# A nanobody against the helical face of an anti-sigma factor antagonist

This site on an anti-sigma factor antagonist from Actinoplanes poses a mixed chemical problem. Its helices expose leucine, isoleucine and valine beside serine, threonine, glutamine and glutamate, so a binder must cover greasy surface without burying polar groups unpaired. All structures and binding outcomes here came from computational prediction, and none was measured.

Target: MDQTALIDVELDRGHLPAALVVRISGELDFGTTPKVLSVIEGEPPAGSSMIVDLSEVGFCDSSALGVLILVQQATETVGGRTFLAGAQRQVSSALRVTSLDQLFVMCADVDAALHEIRTA

Starting nanobody: QVQLVESGGGLVQPGGSLRLSCAASGFTSGNIIMAWFRQAPGKEREGVSWLNSYNGVKTYVDSVKDRFTISRHNANNTVYLQMNMLKPEDTAIYYCAAFVIDFSGGPIDFSYYWGQGTQVTVSS

This is the structural model for those sequences.
Amino acid sequence: MDQTALIDVELDRGHLPAALVVRISGELDFGTTPKVLSVIEGEPPAGSSMIVDLSEVGFCDSSALGVLILVQQATETVGGRTFLAGAQRQVSSALRVTSLDQLFVMCADVDAALHEIRTA
Amino acid sequence: QVQLVESGGGLVQPGGSLRLSCAASGFTSGNIIMAWFRQAPGKEREGVSWLNSYNGVKTYVDSVKDRFTISRHNANNTVYLQMNMLKPEDTAIYYCAAFVIDFSGGPIDFSYYWGQGTQVTVSS
């Protein structure tokens, strides 16, 4: 089965320099994570936070957790924080069982994450 | 197979210092993030510090910034947590963890491992 057609990744640069919004839709798993990595390579810019919009991600496996950690580490390197917006129950549960949720700021949606960044 | 063994815990007075060690073995290739977590009695396990072994990036939770330092011996997989200015609220079992992210075969392969824990008690 061709898994690369099951995911879409869109960068929204409209909130820079404060944050880069990454919108992911579809299934985030071992077959689709290479596309995500290629799209976000080199992101975010220095000093920017990253908001990963997961509201349209209904399925997530351990490969998805790996991608999220790589994003967090890249963002920390440039001085930003990583926000996970709209994570559905499966995604949030997987982060909690591994205690990896503590690397991220969990927010209800992208607007909540933007508000947190602006009021910090 | 990955194995993690913590040591260096003990009883210390407030304001004191301890250095925890995590001897790690059995790693294969991949991006390895070494971490320290802690669990106080009756509390959920919480992250303390992370070290990305590939790029050297270190992350700390706010409550331990400027007091704790994570580090790694360059020649082996021993990871340390230097804990200074310890407070009673730092009392917990401290766990070493490893998160292994391997994408050499294309798709990401993610695994995680926990040590047995070492007790740190900060009490006057």

Numbering runs sequentially along each chain, without an antibody scheme. Every swap was in the nanobody, and each mutant was compared with the parent, the best design at that point.

## The hydrophobic face and its borders

The first mutant combined V57K in CDR2 with I101Y in CDR3. V57 had rested against target E76 and T77, and I101 against target G66, I69 and L70. Binding with this pair was predicted to worsen sharply, and no reliable pose emerged. Tyrosine may have been too bulky so close to the helix, although the lysine could also have been responsible.

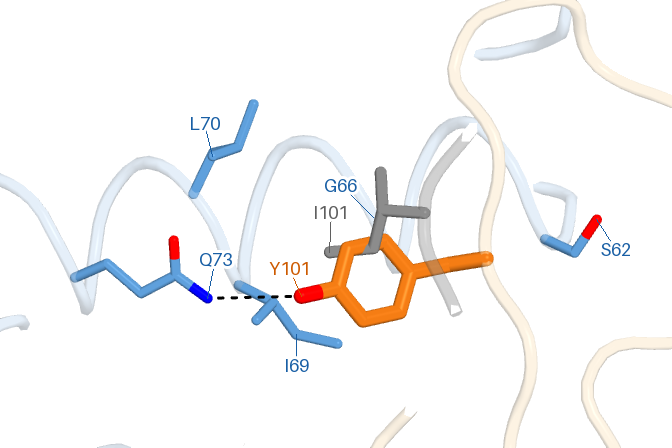
I101Y near target S62, G66, I69, L70 and Q73, with the old side chain gray, the new one orange and target residues blue. Throughout, dashed lines are the polar contacts of just the one model drawn; the text goes by what most predictions agree on, which may be fewer bonds.

N55T and F99S came next. Binder N55, in CDR2, had only grazed target T77, while F99, in CDR3, lay against target L100. The computed verdict was a loss, with the placement uncertain. Serine probably gave up useful cover of the leucine, but the two swaps were not separated.

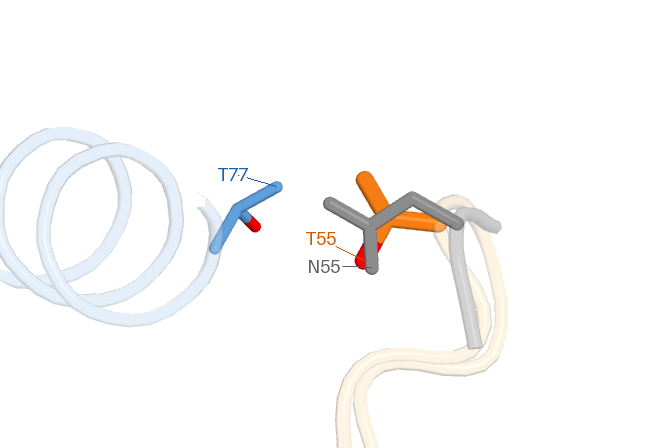
N55T near target T77, with the mutant laid onto the parent's pose.

F110Y added a hydroxyl to a CDR3 ring surrounded by target S62, L65, G66, I69 and L100. What this did to predicted binding was reduce it greatly. The complex could not be placed with confidence. A snug, largely nonpolar pocket may have offered the hydroxyl neither room nor a partner.

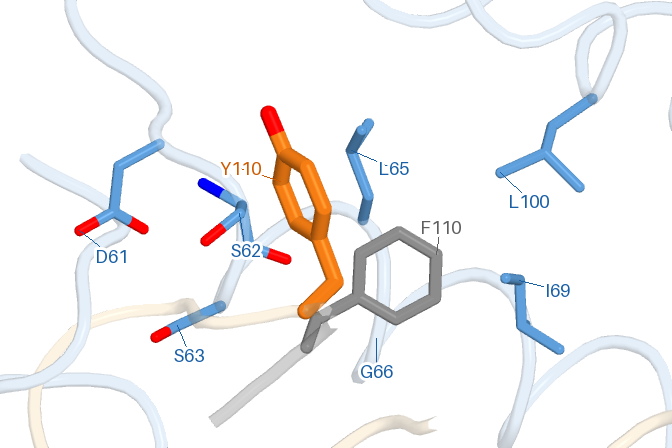
F110Y laid onto the parent's pose, among target D61, S62, S63, L65, G66, I69 and L100.

F99V with F110V replaced both binder rings that touched target L100, including the one reaching across L65, G66 and I69. Binding was expected to worsen greatly, again without a dependable pose. Valine is hydrophobic but much shorter, so the pair probably left this surface underfilled.

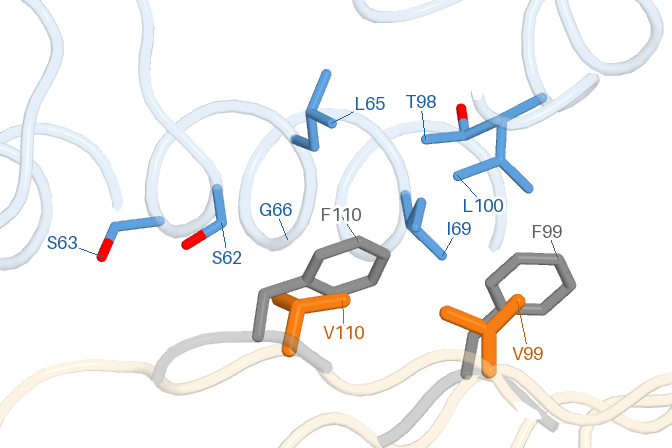
F110V and F99V near target S62, S63, L65, G66, I69, T98 and L100.

## Around target T98 and L100

F99Y added a hydroxyl to the binder ring lying on target L100. The computed verdict was a large gain, and this mutant became the parent. Y99 kept the leucine contact and hydrogen-bonded to the backbone of target T98. Binder R45 and N55 also gained hydrogen bonds, to target S99 and T77 respectively. Here the hydroxyl found a partner, which probably helped seat the whole nanobody.

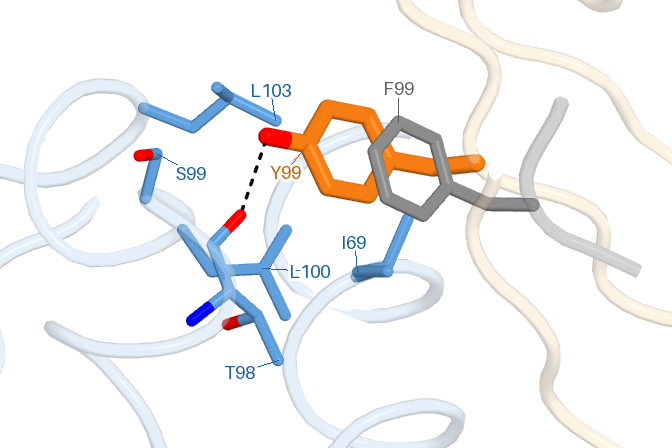
F99Y near target I69, T98, S99, L100 and L103.

The following mutant paired N52G with Y99F. Binder N52, in CDR2, had touched target Q73 and hydrogen-bonded to E76, while Y99 held target T98 and L100. Their effect on predicted binding was to cut it sharply. Glycine scarcely reached Q73, phenylalanine kept only the L100 contact, and binder R45 lost its bonds to target S99 and Q102. Removing polar anchors in two places probably outweighed some new packing elsewhere.

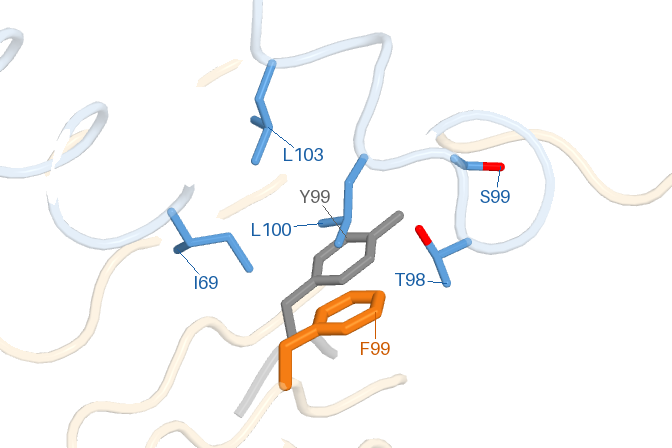
Y99F near target I69, T98, S99, L100 and L103.

Y112Q replaced a CDR3 ring that leaned on target T98. Binding with Y112Q was predicted to worsen. Glutamine still touched T98 and even added a hydrogen bond to its backbone, but binder F110 lost contact with target G66, and R45 lost its backbone bond to target Q102. The ring may have supported the surrounding interface in a way that one extra bond could not replace.

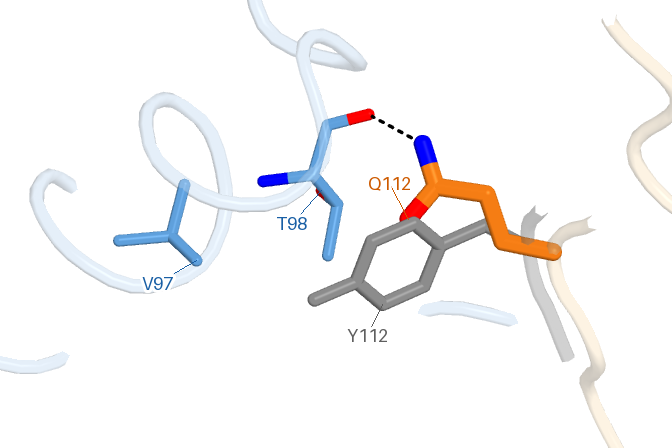
Y112Q beside target V97 and T98.

## From target F30 to Q73

I101V and P107Y changed CDR3 together. I101 had sat on target G66, I69 and L70, whereas P107 had no consistent contact in this parent. The computed verdict was a gain, and both swaps were carried forward. Valine preserved all three contacts, tyrosine reached target F30 and P34, and binder F103 shifted from target L70 to L37. The new aromatic packing was a plausible cause, though neither swap was tested alone.

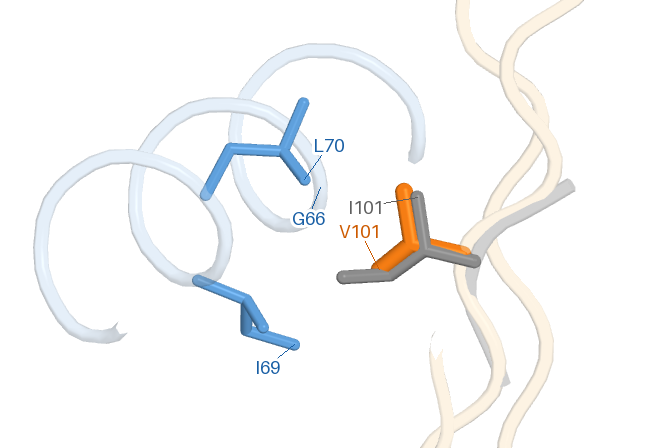
I101V against target G66, I69 and L70.

N31R lengthened a CDR1 residue that had hydrogen-bonded to target Q73. It did essentially nothing to predicted binding, and the parent stayed. Arginine lay along target L70 and Q73 without that bond, so packing by its long aliphatic stem may have roughly offset the loss.

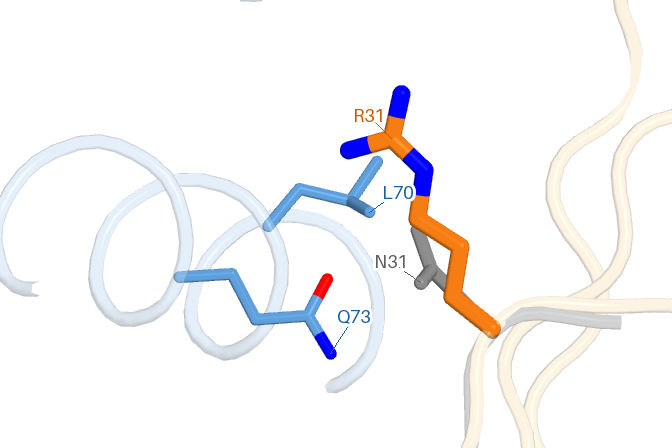
N31R beside target L70 and Q73.

Y99H and F103S altered two CDR3 aromatics, the first contacting target T98 and L100, the second target L37. Binding with the pair was predicted to worsen greatly, and no trustworthy pose remained. Histidine may have been too short to reproduce tyrosine's bond, and serine offered little to a leucine, but their shares of the loss were unresolved.

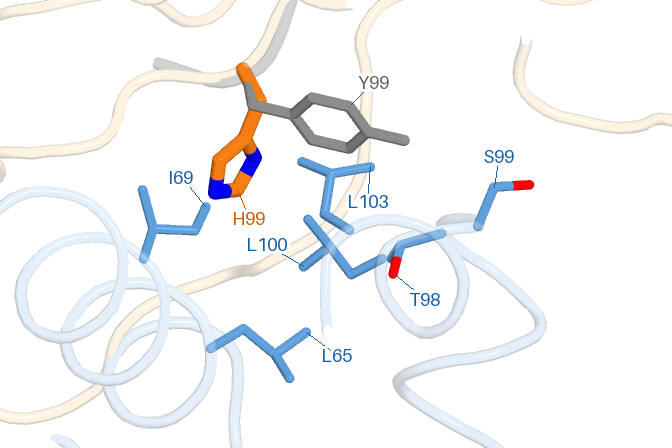
Y99H laid onto the parent's pose, near target L65, I69, T98, S99, L100 and L103.

N52S and F103V made two binder side chains smaller. N52 had hydrogen-bonded to target Q73 and E76, and F103 had packed against target L37. The computed verdict was a gain, making this the new parent. Serine kept a bond to Q73, while valine only brushed L37 and L70. Binder I33 and Y54 now touched Q73 and N55 bonded to its backbone, although N31 lost its bond there. CDR2 may have settled closer to the helix, but the credit belonged to the pair.

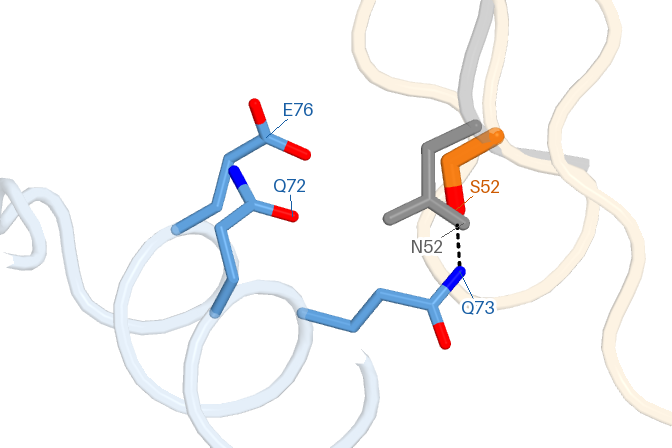
N52S near target Q72, Q73 and E76.

## The CDR3 loop and the polar rim

G106D put a charged side chain at a CDR3 glycine that had barely met target P34 and L37. What it did to predicted binding was reduce it. Aspartate packed against P34, but binder I108 lost its packing on target S63. The loop may have needed glycine's small size or backbone freedom to seat I108.

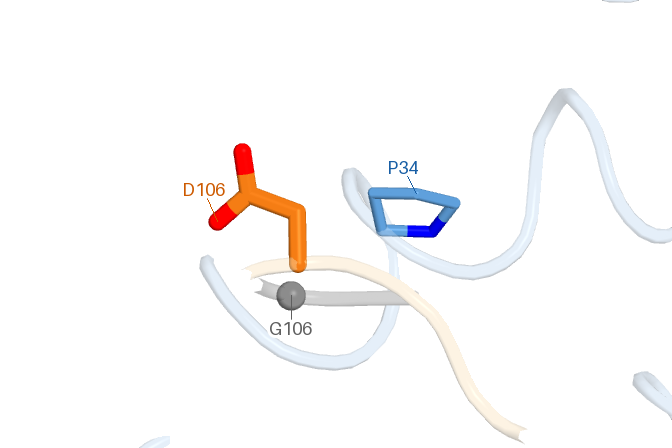
G106D beside target P34.

Y99F, now on its own, removed the hydroxyl from the binder residue holding target T98 and L100. Binding was predicted to worsen. The ring stayed on L100, and the only contact lost was the hydrogen bond to the T98 backbone, which supported that bond as the reason for preferring tyrosine.

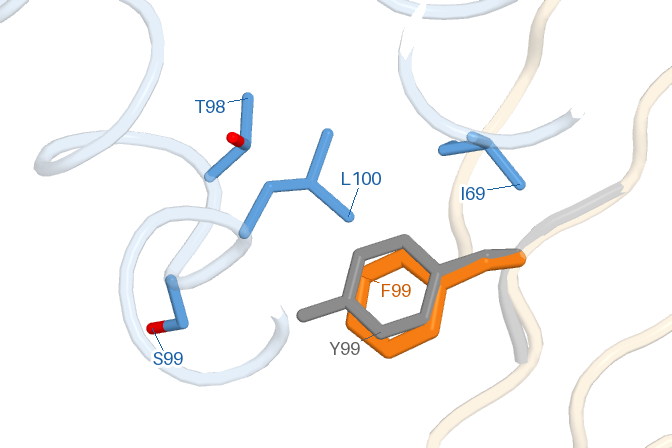
Y99F near target I69, T98, S99 and L100.

N31R was then combined with G106P. In this parent, N31 only skimmed target L70 and Q73, as G106 did target P34 and L37. The computed verdict was a loss. Arginine packed on L70 and proline on P34, but binder Y54 lost target Q73 and I108 again lost its packing on target S63. Proline was the likelier cause, since it echoed G106D and N31R had been neutral in an earlier parent.

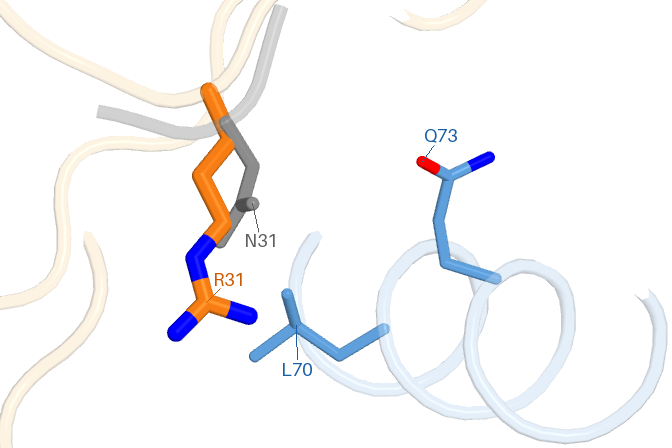
N31R near target L70 and Q73.

N55Q and Y107L changed opposite ends of the interface. Binder N55 had hydrogen-bonded to target E76, T77 and the Q73 backbone, and Y107 had covered target F30 and P34. Together the swaps lowered predicted binding. Glutamine touched T77 but made none of those bonds, leucine kept only F30, and binder S52 and Y54 lost their hold on target Q73. Either the longer amide or the missing ring could have accounted for the loss.

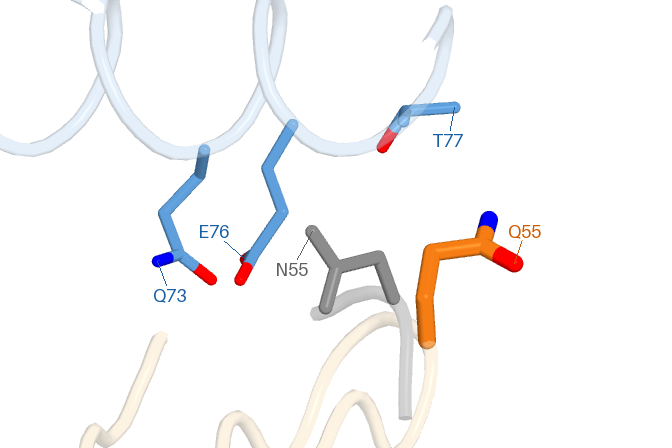
N55Q near target Q73, E76 and T77.

## What this target wants

The best design carried N52S, F99Y, I101V, F103V and P107Y. It was predicted to bind far better than the start, with a confidently modelled interface.

Final nanobody: QVQLVESGGGLVQPGGSLRLSCAASGFTSGNIIMAWFRQAPGKEREGVSWLSSYNGVKTYVDSVKDRFTISRHNANNTVYLQMNMLKPEDTAIYYCAAYVVDVSGGYIDFSYYWGQGTQVTVSS

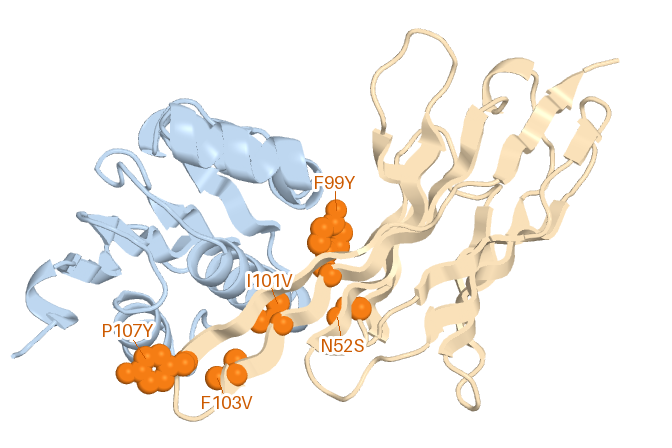
The final complex, with the target pale blue, the nanobody pale orange and the side chains that differ from the start as orange spheres.

The predictions favored a hydrophobic CDR3 core: phenylalanine at binder 110 against target L65, G66, I69 and L100, with a compact aliphatic residue at 101 beside it. Binder I108, never varied, covered target L37 and V67 and made a backbone bond to S63. Tyrosine at binder 99 had the clearest support, covering target L100 while bonding to the T98 backbone. Tyrosine was also preferred over glutamine at binder 112.

At the edges, the predictions favored short polar residues at binder 52 and 55, facing target Q73, E76 and T77, and tyrosine at 107 over target F30 and P34. Valine sufficed at binder 103. All of these rested on paired swaps and were less certain.

The models argued against adding a hydroxyl at binder 110, removing the one at 99, shrinking both rings together, or replacing G106 with aspartate or proline. A new contact tended not to pay when it came at the expense of its neighbors' packing.